# Nanobody variants against a 2-hydroxyacyl-CoA dehydratase

The target is a 2-hydroxyacyl-CoA dehydratase from Gammaproteobacteria, or possibly one domain of it.

Target sequence: MRFHQVKELVTWAADFHRQLADQYQRLADQASNERQKMALAYLAQRETKQGQELASYLAENGDHAAVLETWFDDPADFPHAPVVGRLPEGLDGGEVQDVLATALATHRTLQDLYEHRAERAGAAHEEEFFTSLAAEHRAEVRRIVRDLQRLEAY

Starting nanobody, numbered sequentially rather than by an antibody scheme: QVQLVETGGGLVQPGGSLRLSCTASGFTGDVNIMYWVRQAPGKGLEWLSEISQSGSLKSYADSVKGRFTISRDNAKNTLYLQMNSLQPDDTAVYFCAKFVIYLGDDLTYRLYWGQGTQVTVSS

All structures and binding outcomes described here are computed predictions, not measurements.

Design 1. The double mutation Y35P/S52N is predicted to bind worse than the starting nanobody. In CDR1, Y35 only grazes target P82, V83 and A105, while S52 in CDR2 lies against target D98 and hydrogen-bonds to it. The variant cannot be placed reliably on the target. Proline may distort the strand and asparagine may crowd the aspartate, but their effects cannot be separated.

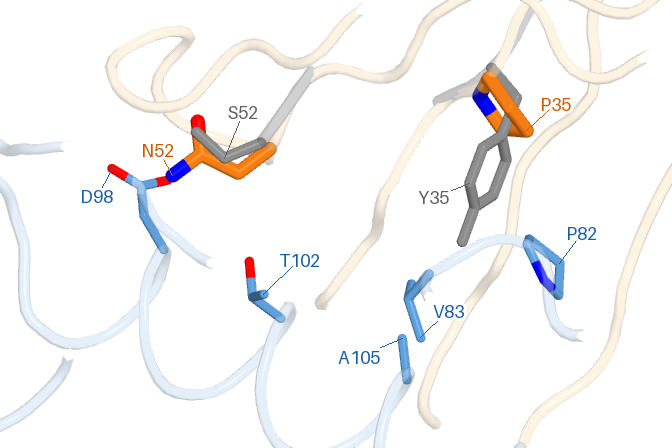
Y35P/S52N is laid onto the earlier design's pose, with old side chains in gray, new ones in orange, and target P82, V83, D98, T102 and A105 in blue. Dashes in these pictures mark polar contacts in a single prediction; the discussion ignores those that don't recur across predictions.

Design 2. N32W, in CDR1, is predicted to impair binding. The asparagine makes only glancing contact with target A101, and no dependable pose emerges for the tryptophan variant. With so little contact to lose, the difficulty may lie in fitting a large ring into the loop itself.

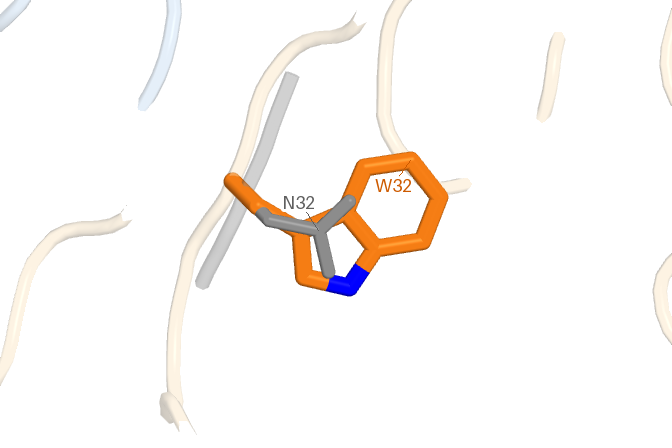
N32W is shown with no target residue near enough to be drawn.

Design 3. E50W, in CDR2, leaves predicted binding about the same. Where the glutamate just brushes target R86, tryptophan hydrogen-bonds to that residue's backbone and rests against target P88. These added contacts bring no evident gain, and the mutation is not kept.

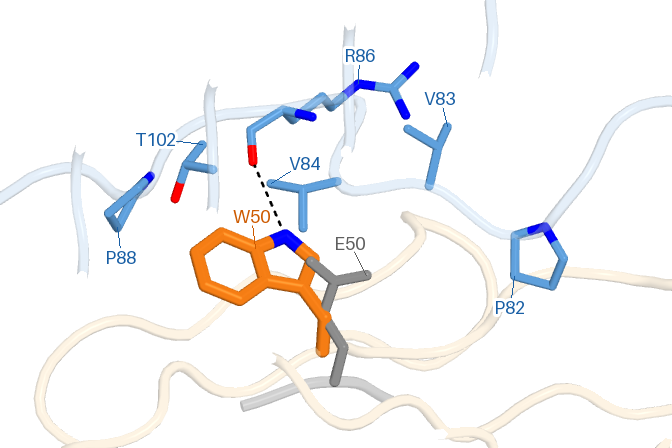
E50W is shown with target P82, V83, R86 and P88.

Design 4. With S54D, the nanobody is predicted to bind worse. This CDR2 serine hydrogen-bonds to target D98 through both its backbone and its hydroxyl. The variant's pose is uncertain, but replacing a donor beside a carboxylate with a second negative charge is a plausible cause.

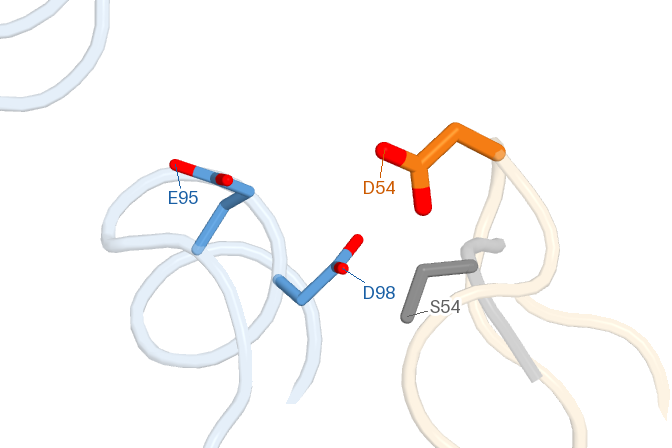
S54D appears beside target E95 and D98.

Design 5. The CDR3 mutation L107F is predicted to impair binding. Leucine sits against V145 on a target helix, whereas the phenylalanine variant yields no trustworthy pose. Both side chains are hydrophobic, which suggests that the ring's size or shape is the obstacle.

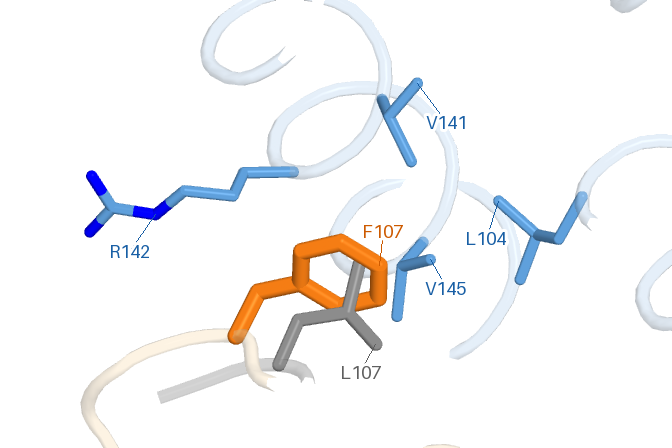
L107F is shown with target L104, V141, R142 and V145.

Design 6. Predicted binding is worse with I33P/S54N. The mutations replace a CDR1 side chain that meets target A101 and the CDR2 hydroxyl that bonds to target D98, and the new contacts cannot be assigned with confidence. Either proline's backbone restraint or asparagine's extra bulk could be responsible. The starting nanobody remains the best design so far.

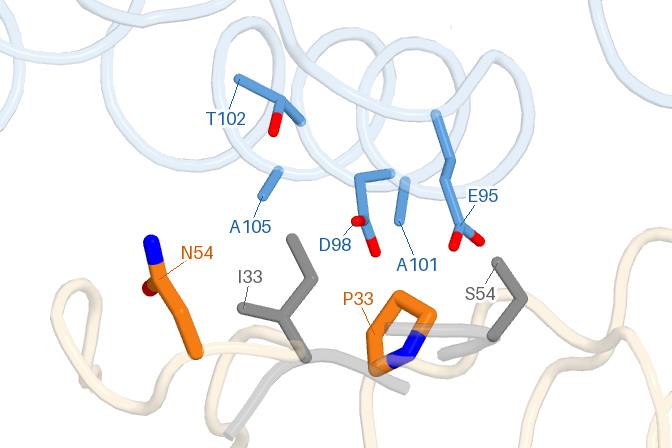
I33P/S54N is shown with target E95, D98, A101, T102 and A105.

Design 7. L107I/L111D, both in CDR3, is predicted to improve binding. Isoleucine keeps the contact with target V145 and also reaches target R142. L111 has no consistent partner, but aspartate there forms a salt bridge with target R108. Elsewhere, binder V31 gains contact with target Q97. Better aliphatic fit and charge pairing may both contribute, and the two mutations are carried forward together.

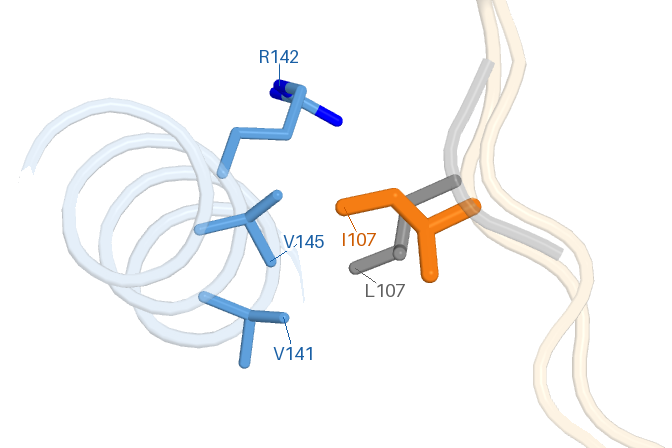
L107I appears beside target V141, R142 and V145.

Design 8. Adding I33L in CDR1 gives a nanobody predicted to bind better than design 7. Isoleucine presses against target A101 and T102, while leucine only skims these and target A105. The lighter contacts do not explain the improvement. I33L is retained in the best design so far.

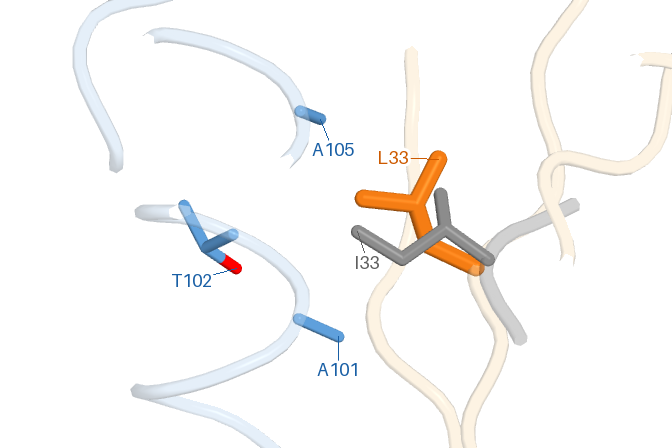
I33L is shown with target A101, T102 and A105.

Design 9. The L57V/D111S variant is predicted to bind far worse than design 8. In CDR2, L57 lies against target L91, D98 and V99; the shorter valine meets P88 and D98 but no longer L91 or V99. Serine at 111 gives up the salt bridge to target R108. Binder Q53 also loses its backbone hydrogen bond to target D98, binder Y109 shifts from target L104 to V141, and binder E50 pairs with target R86. The losses in both loops probably outweigh the gains, though neither mutation can be blamed alone.

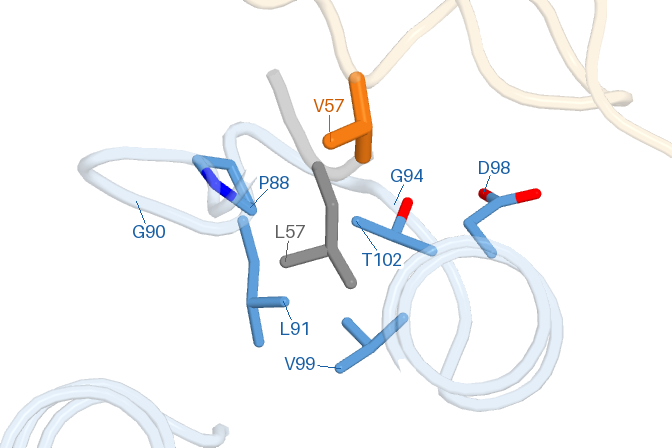
L57V appears among target P88, L91, D98 and V99.

Design 10. L57I is predicted to impair binding. Isoleucine keeps the leucine's partners and adds target P88, and binder E50 forms a salt bridge with target R86, although binder V31 loses contact with target Q97. These changes offer no clear explanation. Branching next to the backbone may suit this site less well than leucine's shape.

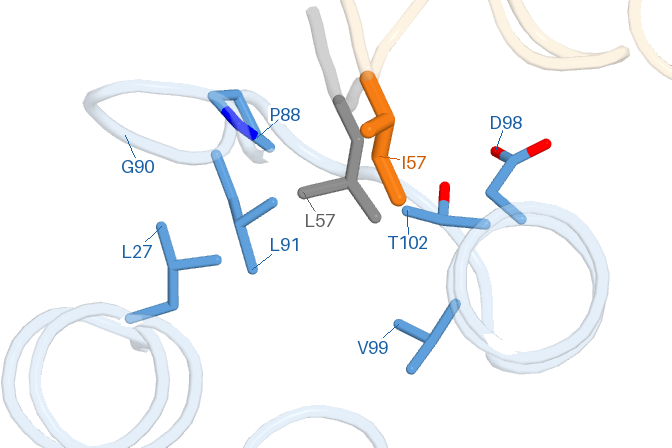
L57I is shown with target P88, L91, D98 and V99.

Design 11. S56Y, in CDR2, also worsens predicted binding. Serine hydrogen-bonds to target D98 and the backbone of target G93, while its own backbone pairs with that of target D92. Tyrosine instead lies across target L91, G93 and G94, and binder Y109 loses contact with target L104. Ring packing seems a poor substitute for close polar contact with this glycine-rich loop.

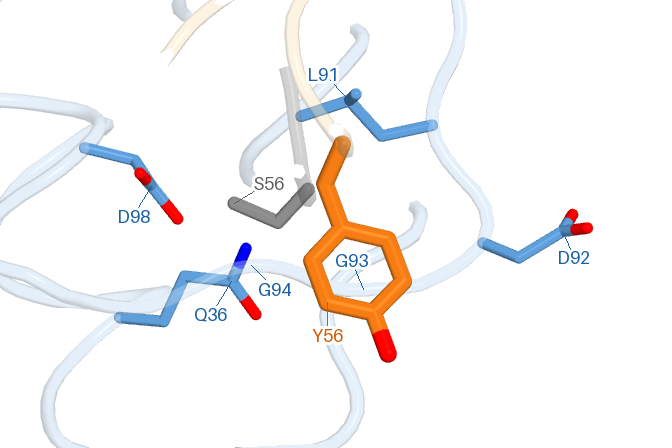
S56Y appears beside target L91, D92, G93, G94 and D98.

Design 12. F99L, in CDR3, is predicted to bind better than design 8 and is carried forward. Phenylalanine spans target L104, A105 and R108, whereas leucine in this model meets only A105. The gain comes with less contact, so a smaller, more flexible side chain may simply settle against the helix with less crowding.

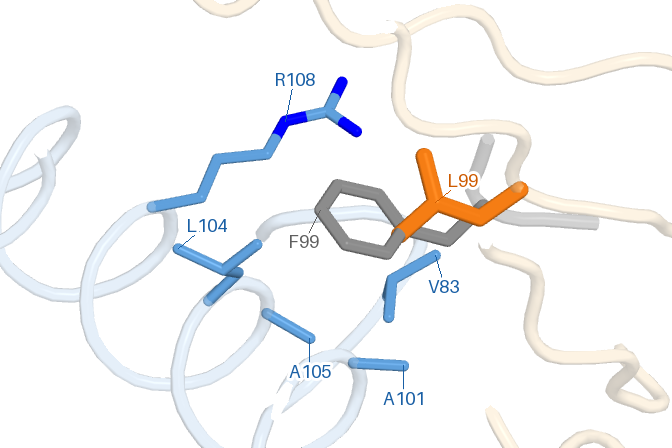
F99L is shown with target A101, L104, A105 and R108.

Design 13. The CDR3 mutation L103Y makes little difference to predicted binding. Tyrosine preserves leucine's contact with target V145, extends to target Q97, L100 and L104, and hydrogen-bonds to Q97. Meanwhile, binder V31 loses target A101, and binder L57 exchanges target D98 for T102. Gains and losses may cancel, and design 12 remains the best design so far.

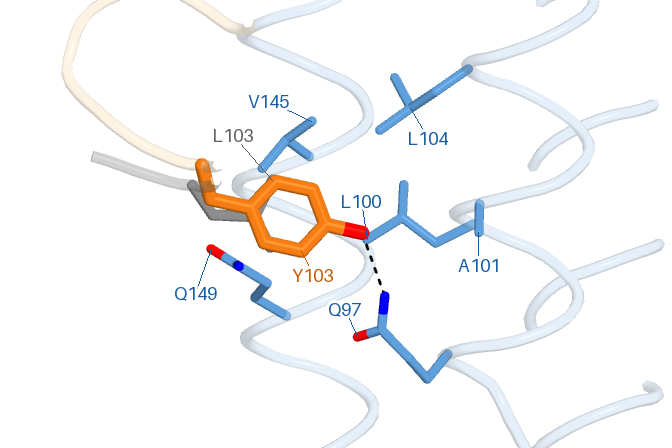
L103Y appears among target Q97, L100, L104 and V145.

Design 14. L57K is predicted to impair binding severely. The leucine it replaces nestles against target L91, D98 and V99, and the lysine variant has no reliable pose. Although D98 offers an opposite charge, the site probably needs nonpolar packing and penalizes burial of a charged amine.

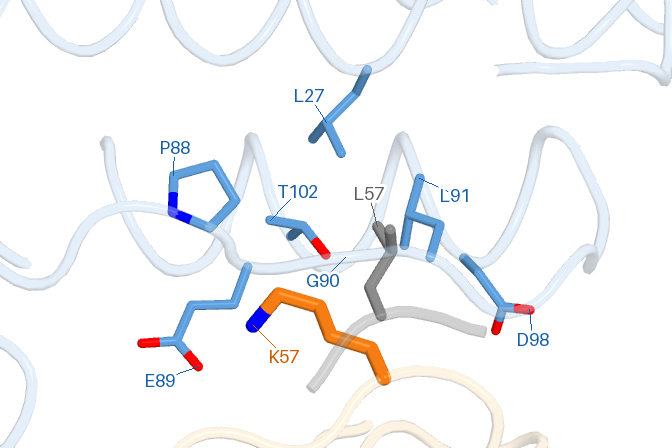
L57K is shown with target P88, E89, L91 and D98.

Design 15. With V31L in CDR1, the nanobody is predicted to bind better than design 12. Leucine maintains valine's contacts with target Q97 and A101 and extends to target L100. The longer aliphatic chain appears to fit this nonpolar stretch of helix well. This variant becomes the best design so far.

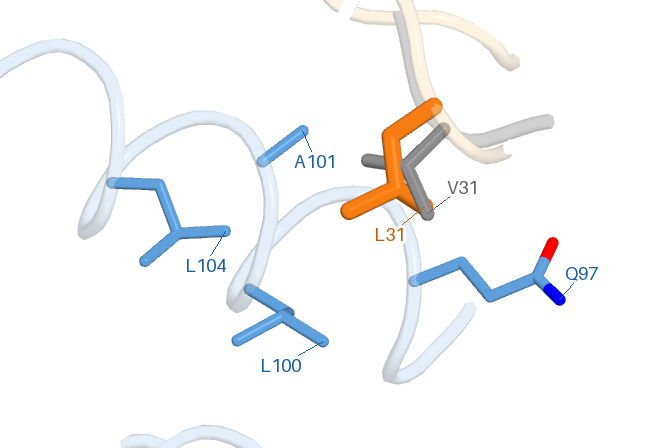
V31L appears beside target Q97, L100, A101 and L104.

Design 16. Predicted binding is far worse with L57A/Y109D. Before the change, L57 fits among target P88, L91, D98 and V99, and Y109 in CDR3 rests on target L104 and R108. The variant cannot be positioned with confidence. Removing large packing groups from both loops is a likely cause, with each mutation's share unknown.

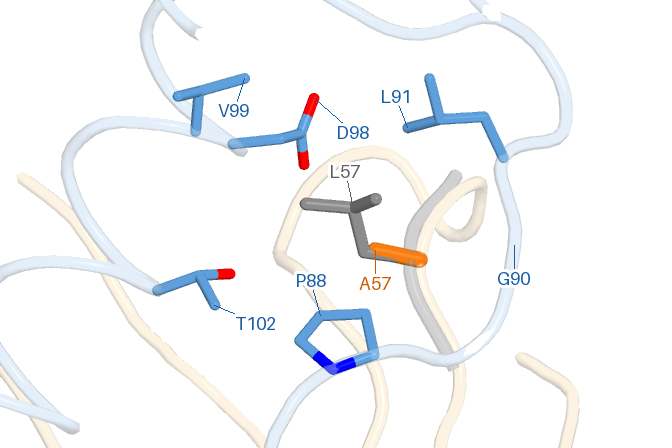
L57A is laid onto the earlier design's pose, among target P88, L91, D98 and V99.

Design 17. L31Y is predicted to bind worse than design 15. Tyrosine meets the same target residues as leucine, Q97, L100 and A101, so the identity of its partners does not account for the result. A rigid ring with a polar tip may match this surface less well.

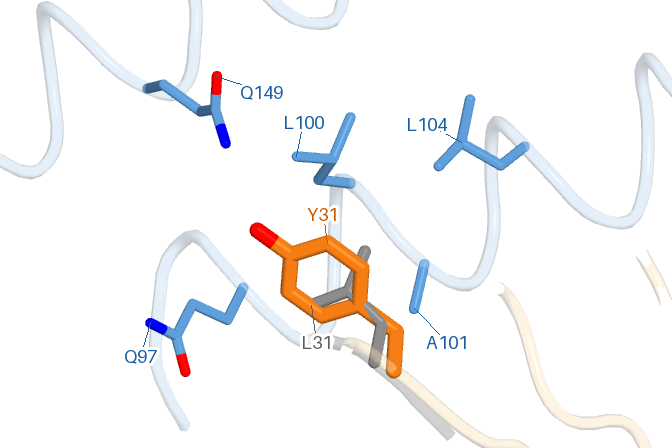
L31Y is shown with target Q97, L100, A101, L104 and Q149.

Design 18. Y109V is predicted to impair binding. Valine still touches target R108 but lacks tyrosine's contact with target L104. Elsewhere, binder S56 trades its backbone bond with target D92 for a hydrogen bond to D98, and binder I107 gains contact with target V141 and R142. The ring's reach across the helix appears to matter more than these adjustments, and tyrosine is kept.

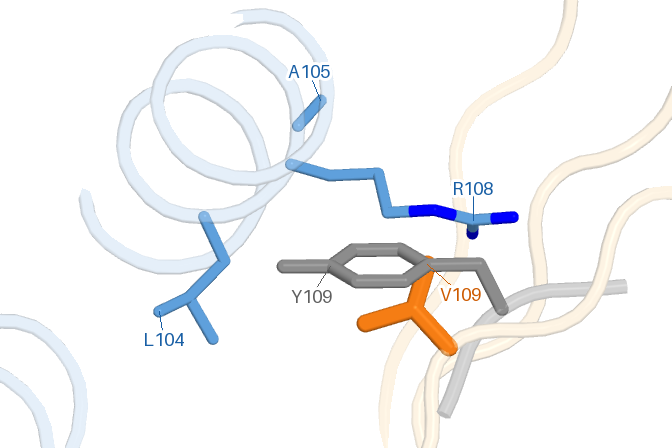
Y109V appears beside target L104, A105 and R108.

The best design overall is design 15, which carries V31L/I33L/F99L/L107I/L111D. It is predicted to bind far better than the starting nanobody, and its interface is modelled with moderate confidence.

Final sequence: QVQLVETGGGLVQPGGSLRLSCTASGFTGDLNLMYWVRQAPGKGLEWLSEISQSGSLKSYADSVKGRFTISRDNAKNTLYLQMNSLQPDDTAVYFCAKLVIYLGDDITYRDYWGQGTQVTVSS

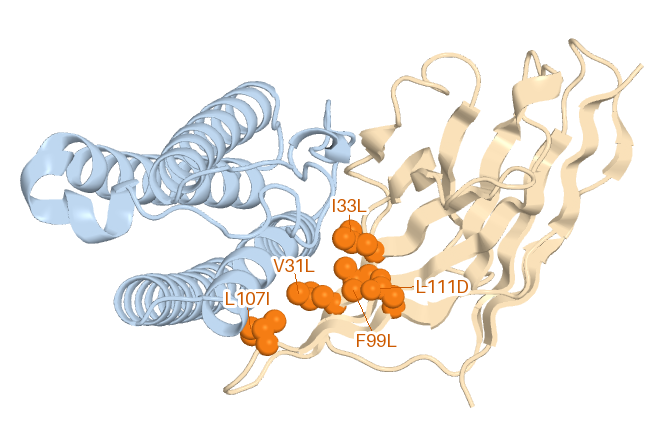
The whole final complex is shown with the target in pale blue, the binder in pale orange, and side chains that differ from the start as orange spheres.

Against this target, the predictions favor a CDR2 that combines small polar residues with a hydrophobic anchor. Binder S52, S54 and the Q53 backbone hydrogen-bond to target D98, while S56 engages the neighboring target loop. Leucine is preferred at binder position 57, against target P88, L91 and V99, where even isoleucine fares worse.

Along the target helix from Q97 to R108, the predictions favor leucine at binder positions 31, 33 and 99, with I101 alongside and a tyrosine at 109 spanning target L104 and R108. Aspartate at 111, facing target R108, and isoleucine at 107, against target V145, are favored as a pair. Binder L103 also meets V145, and binder D105 and D106 engage target R142, although these aspartates are untested.

The predictions argue against a negative charge at binder position 54, a positive charge at 57, aromatic rings at 31, 32, 56, 99 and 107, and a shortened side chain at 109. Prolines at 33 and 35 and small residues at 57 are suspect, but appear only in double mutations. Larger rings at 50 and 103 add contacts without improving predicted binding, which suggests that side-chain fit is a better guide on this surface than the amount of contact.